Designing a nanobody against a bacterial ArsR family regulator

This site on a bacterial ArsR family transcriptional regulator poses a mixed chemical problem. A small hydrophobic patch of methionine, leucine and alanine lies among glutamates and lysines on a largely helical surface. A binder has to cover that patch while compensating any charged groups it takes out of water.

Target sequence: MNVLLKALNDPIRREILEMLKKGDLTAGEISSAFEVSKPTISHHLDLLRQAELVVSIKKGQYVYYSLNASMLEELLAWIMTLKK

Starting nanobody: EVQLVESGGGVVQPGGSLRLSCAASGFTVSDVGMYWYRQAAGIERELIAYIFTNGWIKYVDSVKGRFTISRDNSENTMYLQMNSLRAEDTGLYYCARLGDDDDDDENEYGIPLHWGQGTLVTVSS

Modelled complex:
Amino acid sequence: MNVLLKALNDPIRREILEMLKKGDLTAGEISSAFEVSKPTISHHLDLLRQAELVVSIKKGQYVYYSLNASMLEELLAWIMTLKK
Amino acid sequence: EVQLVESGGGVVQPGGSLRLSCAASGFTVSDVGMYWYRQAAGIERELIAYIFTNGWIKYVDSVKGRFTISRDNSENTMYLQMNSLRAEDTGLYYCARLGDDDDDDENEYGIPLHWGQGTLVTVSS
């Protein structure tokens, strides 16, 4: 839970998750969406992957990122327990 | 061979409209991230809008609400509809696609791009 909450506590990482709501994106597309260096975006993607908020799959020469529905469902379930 | 050909540039009065086209060959416009950049005299190219494979679209603040990016898969063409044009919109407009790391020039953030030739937009009274 702590790793998950720390991964969500960044505006760039939240924007990446918003972008992925529309469907999967390549690492190149995600990196190109921000005015920061490619290594900085790669670090953000690593943090999201370590928190299991995204999964990555290599398809040919491209790496694609997808939202992890199971982890999002776990977070939602926990939030719902706090709401009476 | 990957090619991008821009068209639709011209001279227009302030408040006018133009539609730019980016005709693509050698790839499908919906299969790769695509971008519009512009370059004013004496300035580096600046990103103004992009559309990604999943349909994500973003504009820089200076054009938001005035410019609309779109694509037409049947014509294999990306468009930029430019409304309410201002003098500061004058410049050379490029379309680009996300490129391969091996073969394409990188922008200042390390992103490889394949560029078109550009189309000139002049906004003057």
């Amino acid at each position: 839970m702590n790793v998950l909450l720390k991964a969500l506590n960044d505006p760039i990482r939240r924007e990446i998750l918003e972008m992925l709501k529309k469907g999967d994106l390549t690492a190149g597309e995600i990196s190109s969406a921000f005015e920061v260096s490619k290594p900085t975006i790669s670090h953000h993607l690593d943090l999201l992957r370590q928190a299991e908020l995204v999964v990555s799959i290599k398809k040919g020469q491209y790496v694609y990122y997808s939202l992890n529905a199971s982890m999002l469902e776990e977070l939602l379930a926990w939030i719902m327990t706090l709401k009476k | 061979e990957v090619q991008l050909v821009e068209s639709g540039g011209g001279v227009v009065q302030p408040g006018g409209s133009l539609r730019l086209s980016c005709a693509a060959s050698g790839f499908t416009v919906s299969d790769v991230g695509m971008y519009w950049y512009r370059q004013a005299a004496g300035i580096e190219r600046e990103l103004i809008a992009y559309i990604f494979t999943n349909g994500w679209i973003k504009y820089v603040d200076s054009v938001k609400g005035r410019f609309t990016i779109s694509r037409d898969n049947s014509e294999n063409t990306m468009y930029l509809q430019m409304n309410s044009l201002r003098a500061e919109d004058t410049g050379l407009y490029y379309c680009a696609r996300l490129g391969d790391d091996d073969d394409d020039d990188e922008n200042e953030y390390g992103i490889p791009l394949h560029w078109g030739q550009g189309t000139l937009v002049t906004v003057s009274s």

Numbering is sequential along each chain, with no antibody scheme. All structures and binding outcomes here are computed, and none has been measured.

Initially the nanobody's CDR2 covers target Met19, Leu25 and Ala33, while its Gly33 and Thr53 hydrogen-bond to target Glu29. CDR3 reaches target Lys38 and Tyr62. Each round makes substitutions in the current lead, beginning with this design.

In round one, Gly33Pro + Tyr50Phe + Phe52Asn is predicted to weaken binding greatly. In the lead, the Gly33 backbone in CDR1 bonds to target Glu29, Tyr50 rests on target Ala33, and Phe52 spans the hydrophobic patch. The variant cannot be placed reliably. Proline's lack of a backbone NH and asparagine's polarity are both plausible causes, but their effects cannot be separated.

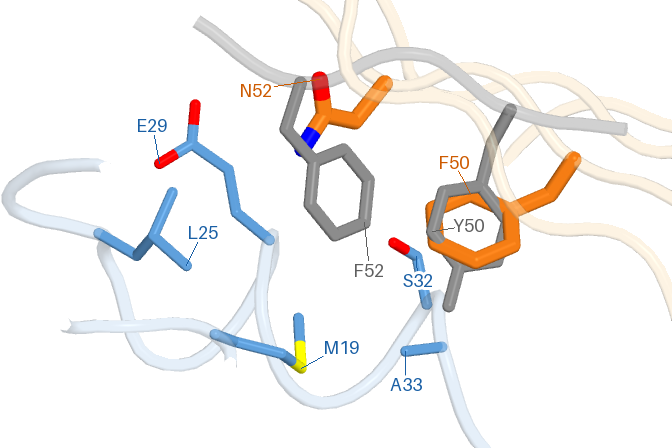
Phe52Asn and Tyr50Phe near target Met19, Leu25, Glu29 and Ala33, with old side chains gray, new ones orange and target residues blue. These views use one predicted model apiece and draw its polar contacts as dashes; a bond that most other predictions lack is treated as absent in the text.

Gly33Thr + Leu98His is strongly disfavored by the calculation. Leu98, in CDR3, lies against target Gly28 and Glu29, so both substitutions fall near the same glutamate. Crowding is possible, though there is no trustworthy complex to inspect.

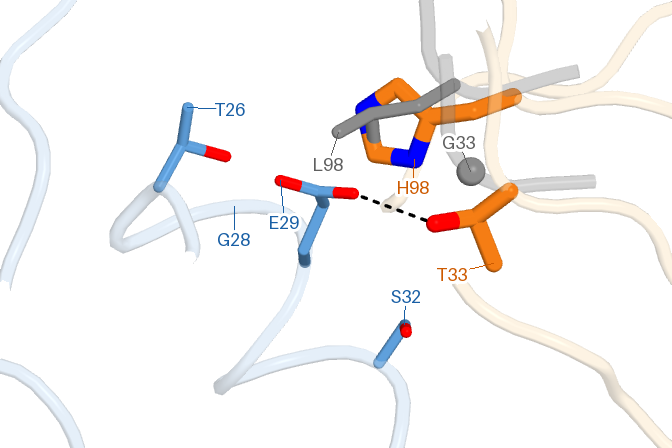
Leu98His and Gly33Thr near target Thr26, Gly28, Glu29 and Ser32.

With Gly33His alone, the nanobody is far less likely to bind, by the model. Again no dependable arrangement emerges, and this time position 33 is isolated. All three replacements fit the inference that only glycine leaves room for this backbone to approach target Glu29. The starting design remains the lead.

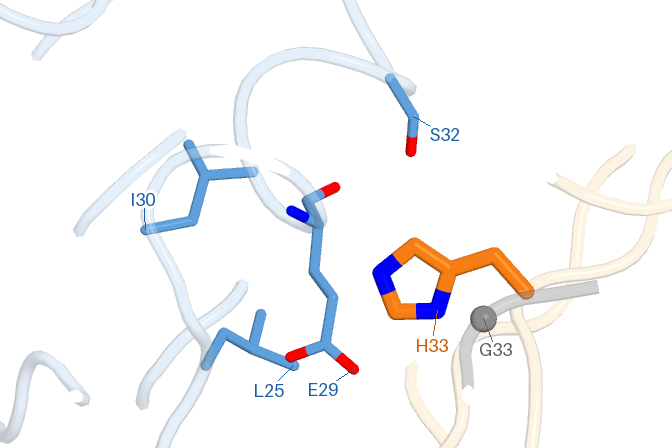
Gly33His near target Leu25, Glu29, Ile30 and Ser32.

Round four, Phe52Leu + Thr53Ser, is predicted to strengthen binding and becomes the current lead. Leu52 keeps the contacts with target Leu25 and Glu29 but, in this complex, gives up Met19 and Ala33. Ser53 retains both hydrogen bonds to target Glu29 without threonine's packing against it. Smaller side chains may let CDR2 settle more easily around the glutamate, although neither substitution can take the credit alone.

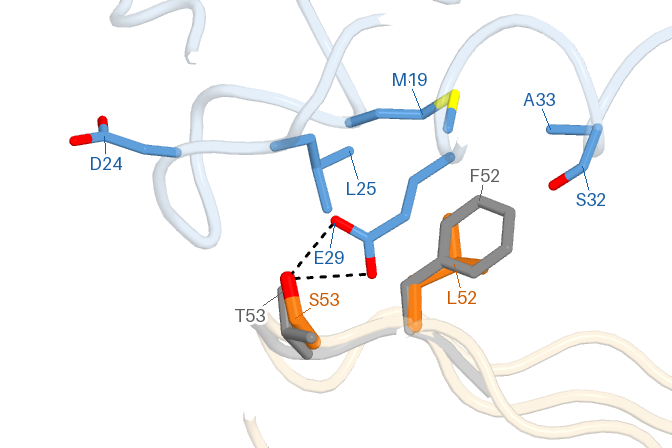
Phe52Leu and Thr53Ser near target Met19, Leu25, Glu29 and Ala33.

Leu98Pro is favored by the calculation and is carried forward. Where leucine touched target Gly28 and Glu29, proline here touches only Gly28. Elsewhere, binder Tyr35 moves its hydrogen bond from target Ser32 to the Glu29 backbone, framework Leu47 meets target Glu35, and binder Lys58 packs against target Glu15. The compact, rigid ring may allow the whole face to seat better.

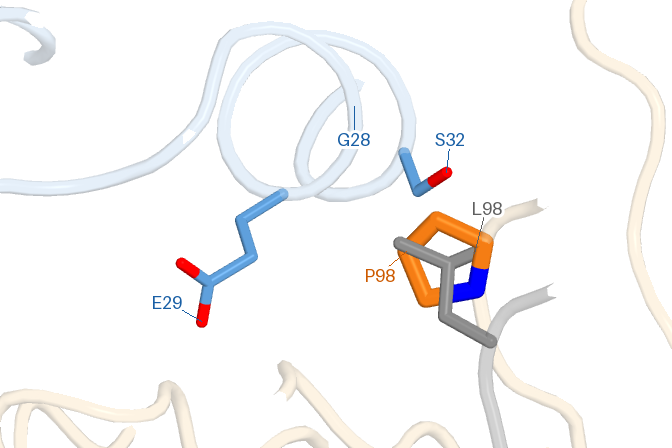
Leu98Pro near target Gly28, Glu29 and Ser32.

Tyr50His, in CDR2, is predicted to weaken binding sharply and is dropped. Both rings contact target Ala33, so the contacts do not explain the loss. Perhaps the smaller, more polar imidazole covers that methyl group less well.

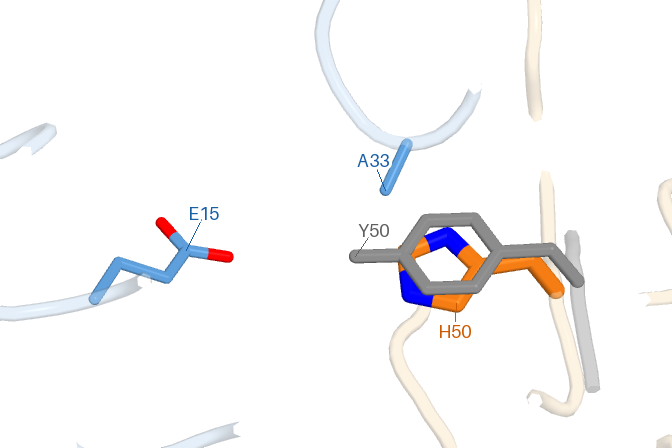
Tyr50His near target Glu15 and Ala33.

Trp56Val makes the design less likely to bind, by the model, and is not kept. This CDR2 tryptophan lies across target Glu18, Met19 and Lys22, whereas valine reaches only the latter two. A short branched side chain probably covers too little of the helix.

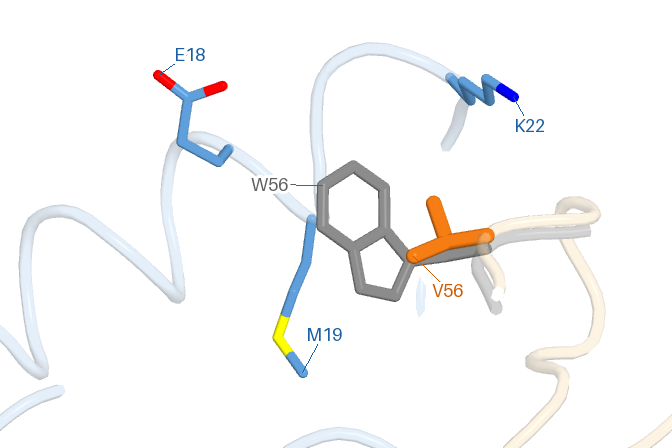
Trp56Val near target Glu18, Met19 and Lys22.

In round eight, Asn107Ile leaves predicted binding about the same, and the lead stands. The CDR3 asparagine has no persistent partner. Isoleucine finds target Ser42, while binder Lys58 loses its packing against target Glu15. These changes may cancel, or may both matter little.

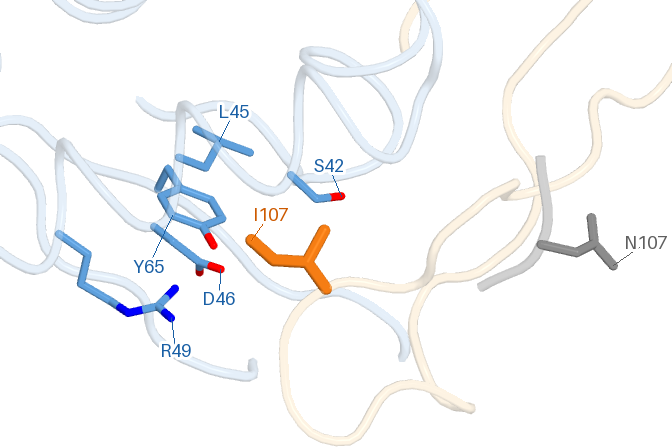
Asn107Ile near target Ser42, Leu45 and Asp46, with the old binder superposed on the new pose.

Trp56Pro + Glu108Asp is heavily disfavored by the calculation and is discarded. No reliable complex shows the new contacts. In the lead, Glu108 of CDR3 only grazes target Ser37, so suspicion falls on proline, which removes the ring from target Glu18, Met19 and Lys22 and constrains the backbone. The pair cannot prove that.

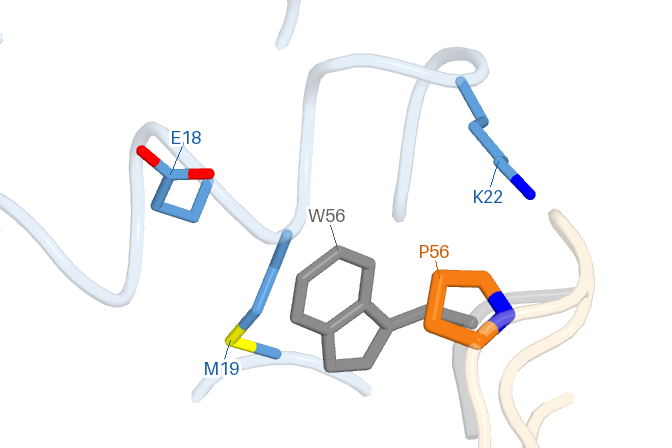
Trp56Pro near target Glu18, Met19 and Lys22.

Gly55Asp is about as likely to bind as the current lead, by the model, and is not adopted. Either residue at this CDR2 position just brushes target Lys22. The added carboxylate forms no salt bridge, a reminder that nearby opposite charges need not pair.

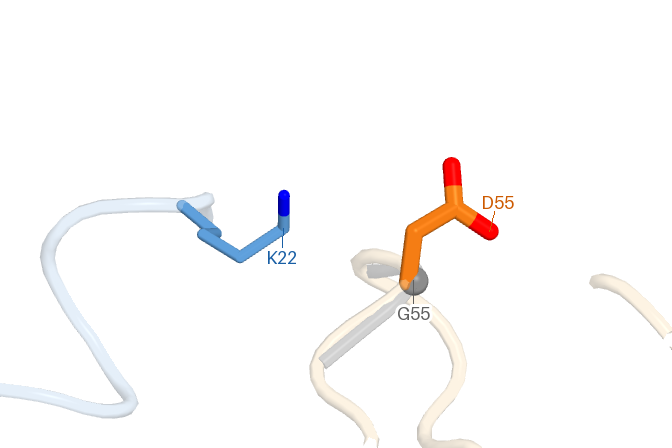
Gly55Asp near target Lys22.

Tyr35His + Asn107Tyr is predicted to weaken binding by a wide margin, leaving the lead unchanged. His35, in CDR1, still lies on target Ser32 but hydrogen-bonds to it in place of the Glu29 backbone. Tyr107 merely skims target Lys38 and Pro39. Binder Leu47 also loses target Glu35, and Pro98 loses target Gly28. Histidine may be too short to maintain the seating that tyrosine supports, though it is not tested alone.

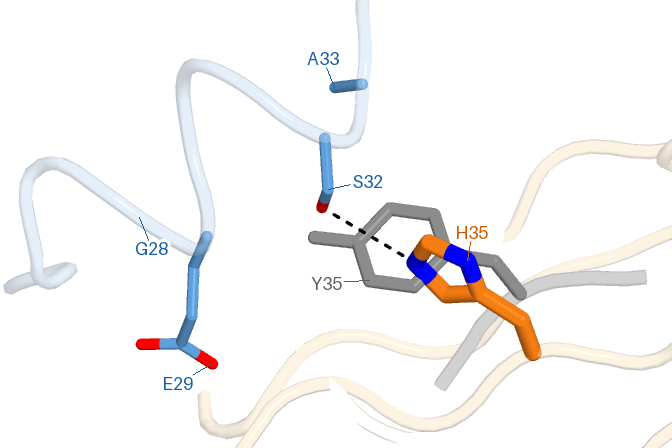
Tyr35His near target Gly28, Glu29, Ser32 and Ala33.

Round twelve, Trp56Tyr + Glu106Asp + Ile111Ala, is favored by the calculation and becomes the current lead. Tyr56 keeps a ring over target Met19 and Lys22, trading the Glu18 contact for a hydrogen bond to Glu15, against which binder Lys58 stops packing. In CDR3, position 106 has no lasting contact before or after, and Ala111 keeps target Lys38 while releasing Ser31. The new hydrogen bond is an attractive explanation, but any of the three substitutions could contribute.

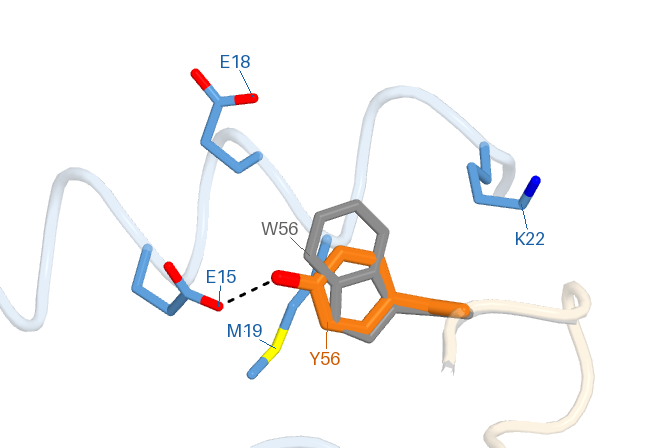
Trp56Tyr near target Glu15, Glu18, Met19 and Lys22.

With Pro98Glu, binding is far less likely, by the model, so proline stays. In the lead, proline now touches both target Gly28 and Glu29. Its replacement brings a carboxylate close to Glu29, and repulsion is the probable cost. Binder Tyr56 and Lys58 gain packing, but Leu47 loses target Ala33, Arg97 its hydrogen bond to target Tyr62, and Asp100 its contact with target Gln61.

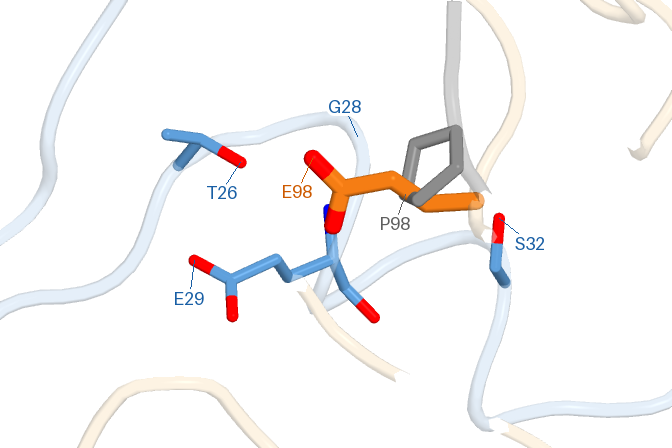
Pro98Glu near target Thr26, Gly28, Glu29 and Ser32.

Tyr50Gln + Gly110Leu is predicted to weaken binding severely and is set aside. Gln50 still meets target Ala33, while Leu110 in CDR3 presses on target Ser31, where glycine hardly reached Lys38. Binder Tyr56, Arg97 and Pro98 lose contacts with target Lys22, Tyr62 and Gly28, respectively. Added bulk may displace the binder, although Tyr50His suggests that losing the tyrosine could be enough.

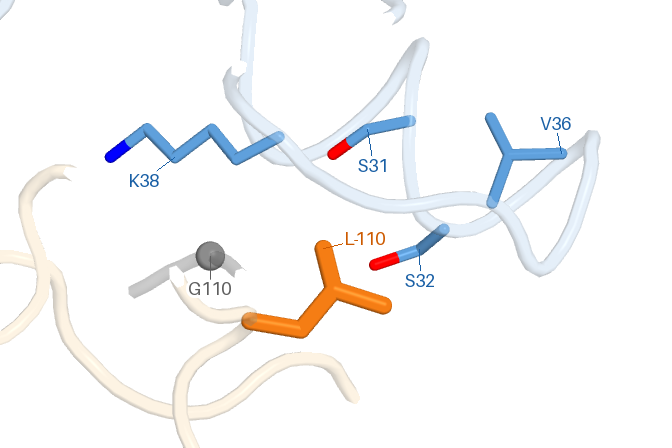
Gly110Leu near target Ser31, Ser32, Val36 and Lys38.

Tyr56Arg + Ile57Thr + Ala111Tyr is strongly disfavored by the calculation, and the lead holds. Arg56 replaces the hydrogen bond to target Glu15 with a salt bridge and shifts its packing from Lys22 to Glu18. Position 57 makes no steady contact either way, and Tyr111 adds target Gly28 and Ser31 to Lys38. Meanwhile binder Leu47 loses target Glu35, and Leu52 loses target Met19, which it reaches in the lead. The new contacts may come at the expense of overall fit, with no single substitution clearly responsible.

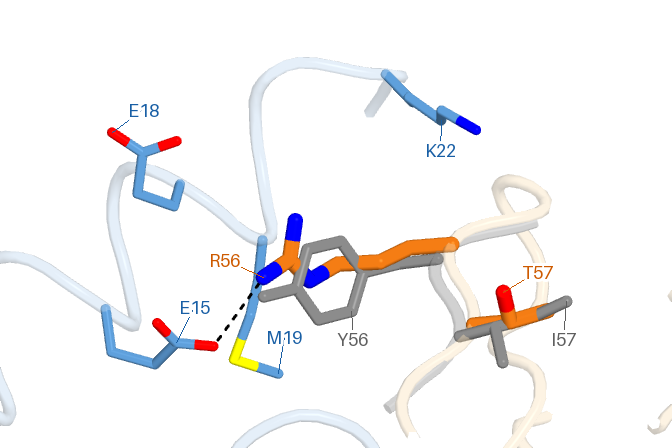
Tyr56Arg and Ile57Thr near target Glu15, Glu18, Met19 and Lys22.

Tyr109Gln is essentially neutral in the calculation and is not carried forward. This CDR3 tyrosine now makes only glancing contact with target Ser37, Lys38 and Pro39, and glutamine finds no stable partner. Binder Ala111 exchanges packing against target Lys38 for a backbone hydrogen bond. The ring appears dispensable here.

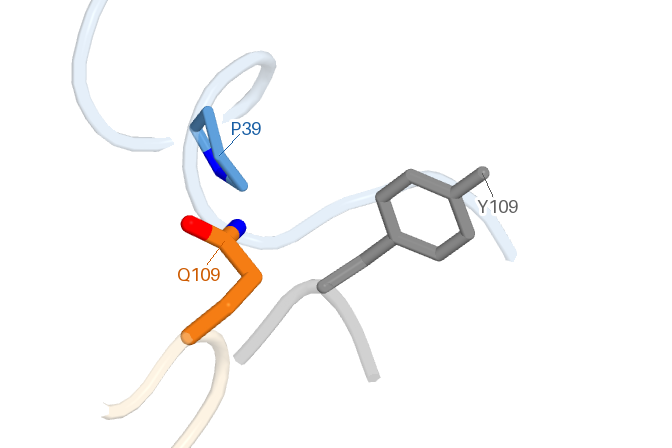
Tyr109Gln near target Pro39, with the old binder superposed on the new pose.

The best design overall comes from round twelve. It carries Phe52Leu + Thr53Ser + Trp56Tyr + Leu98Pro + Glu106Asp + Ile111Ala, has a confidently modelled interface, and is predicted to bind far better than the start.

Final nanobody: EVQLVESGGGVVQPGGSLRLSCAASGFTVSDVGMYWYRQAAGIERELIAYILSNGYIKYVDSVKGRFTISRDNSENTMYLQMNSLRAEDTGLYYCARPGDDDDDDDNEYGAPLHWGQGTLVTVSS

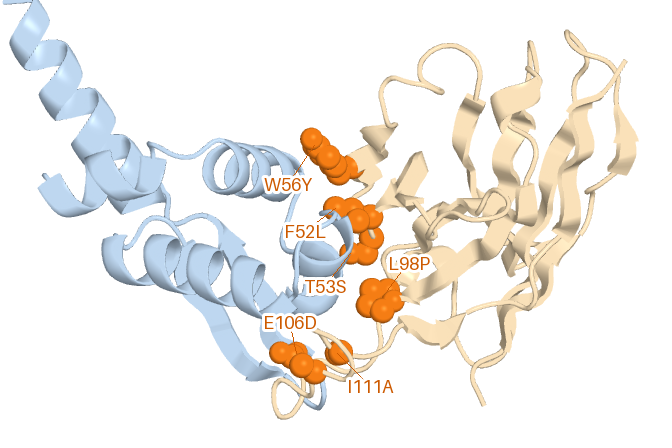
The final complex, with the target pale blue, the binder pale orange and side chains that differ from the start as orange spheres.

The predictions favor a binder that fits closely around target Glu29, with hydrogen bonds from Gly33, Tyr35 and Ser53 and a compact, uncharged Pro98 alongside. They favor Tyr50 over target Ala33, Leu52 against target Met19 and Leu25, and an aromatic residue at 56, where tyrosine can also reach target Glu15. Several binder positions never varied complete the modelled interface: Leu47 and Asn54 both pack and hydrogen-bond, Lys58 pairs with target Glu15, and Arg97 and Asp100 to Asp102 engage the target around Lys58, Gln61 and Tyr62.

The calculations argue against any side chain at binder position 33, negative charge at 98, histidine at 50 and valine at 56. Histidine at 35 and bulk at 110 or 111 are suspect, but appear only in combinations, while the single substitutions at 55, 107 and 109 make little predicted difference.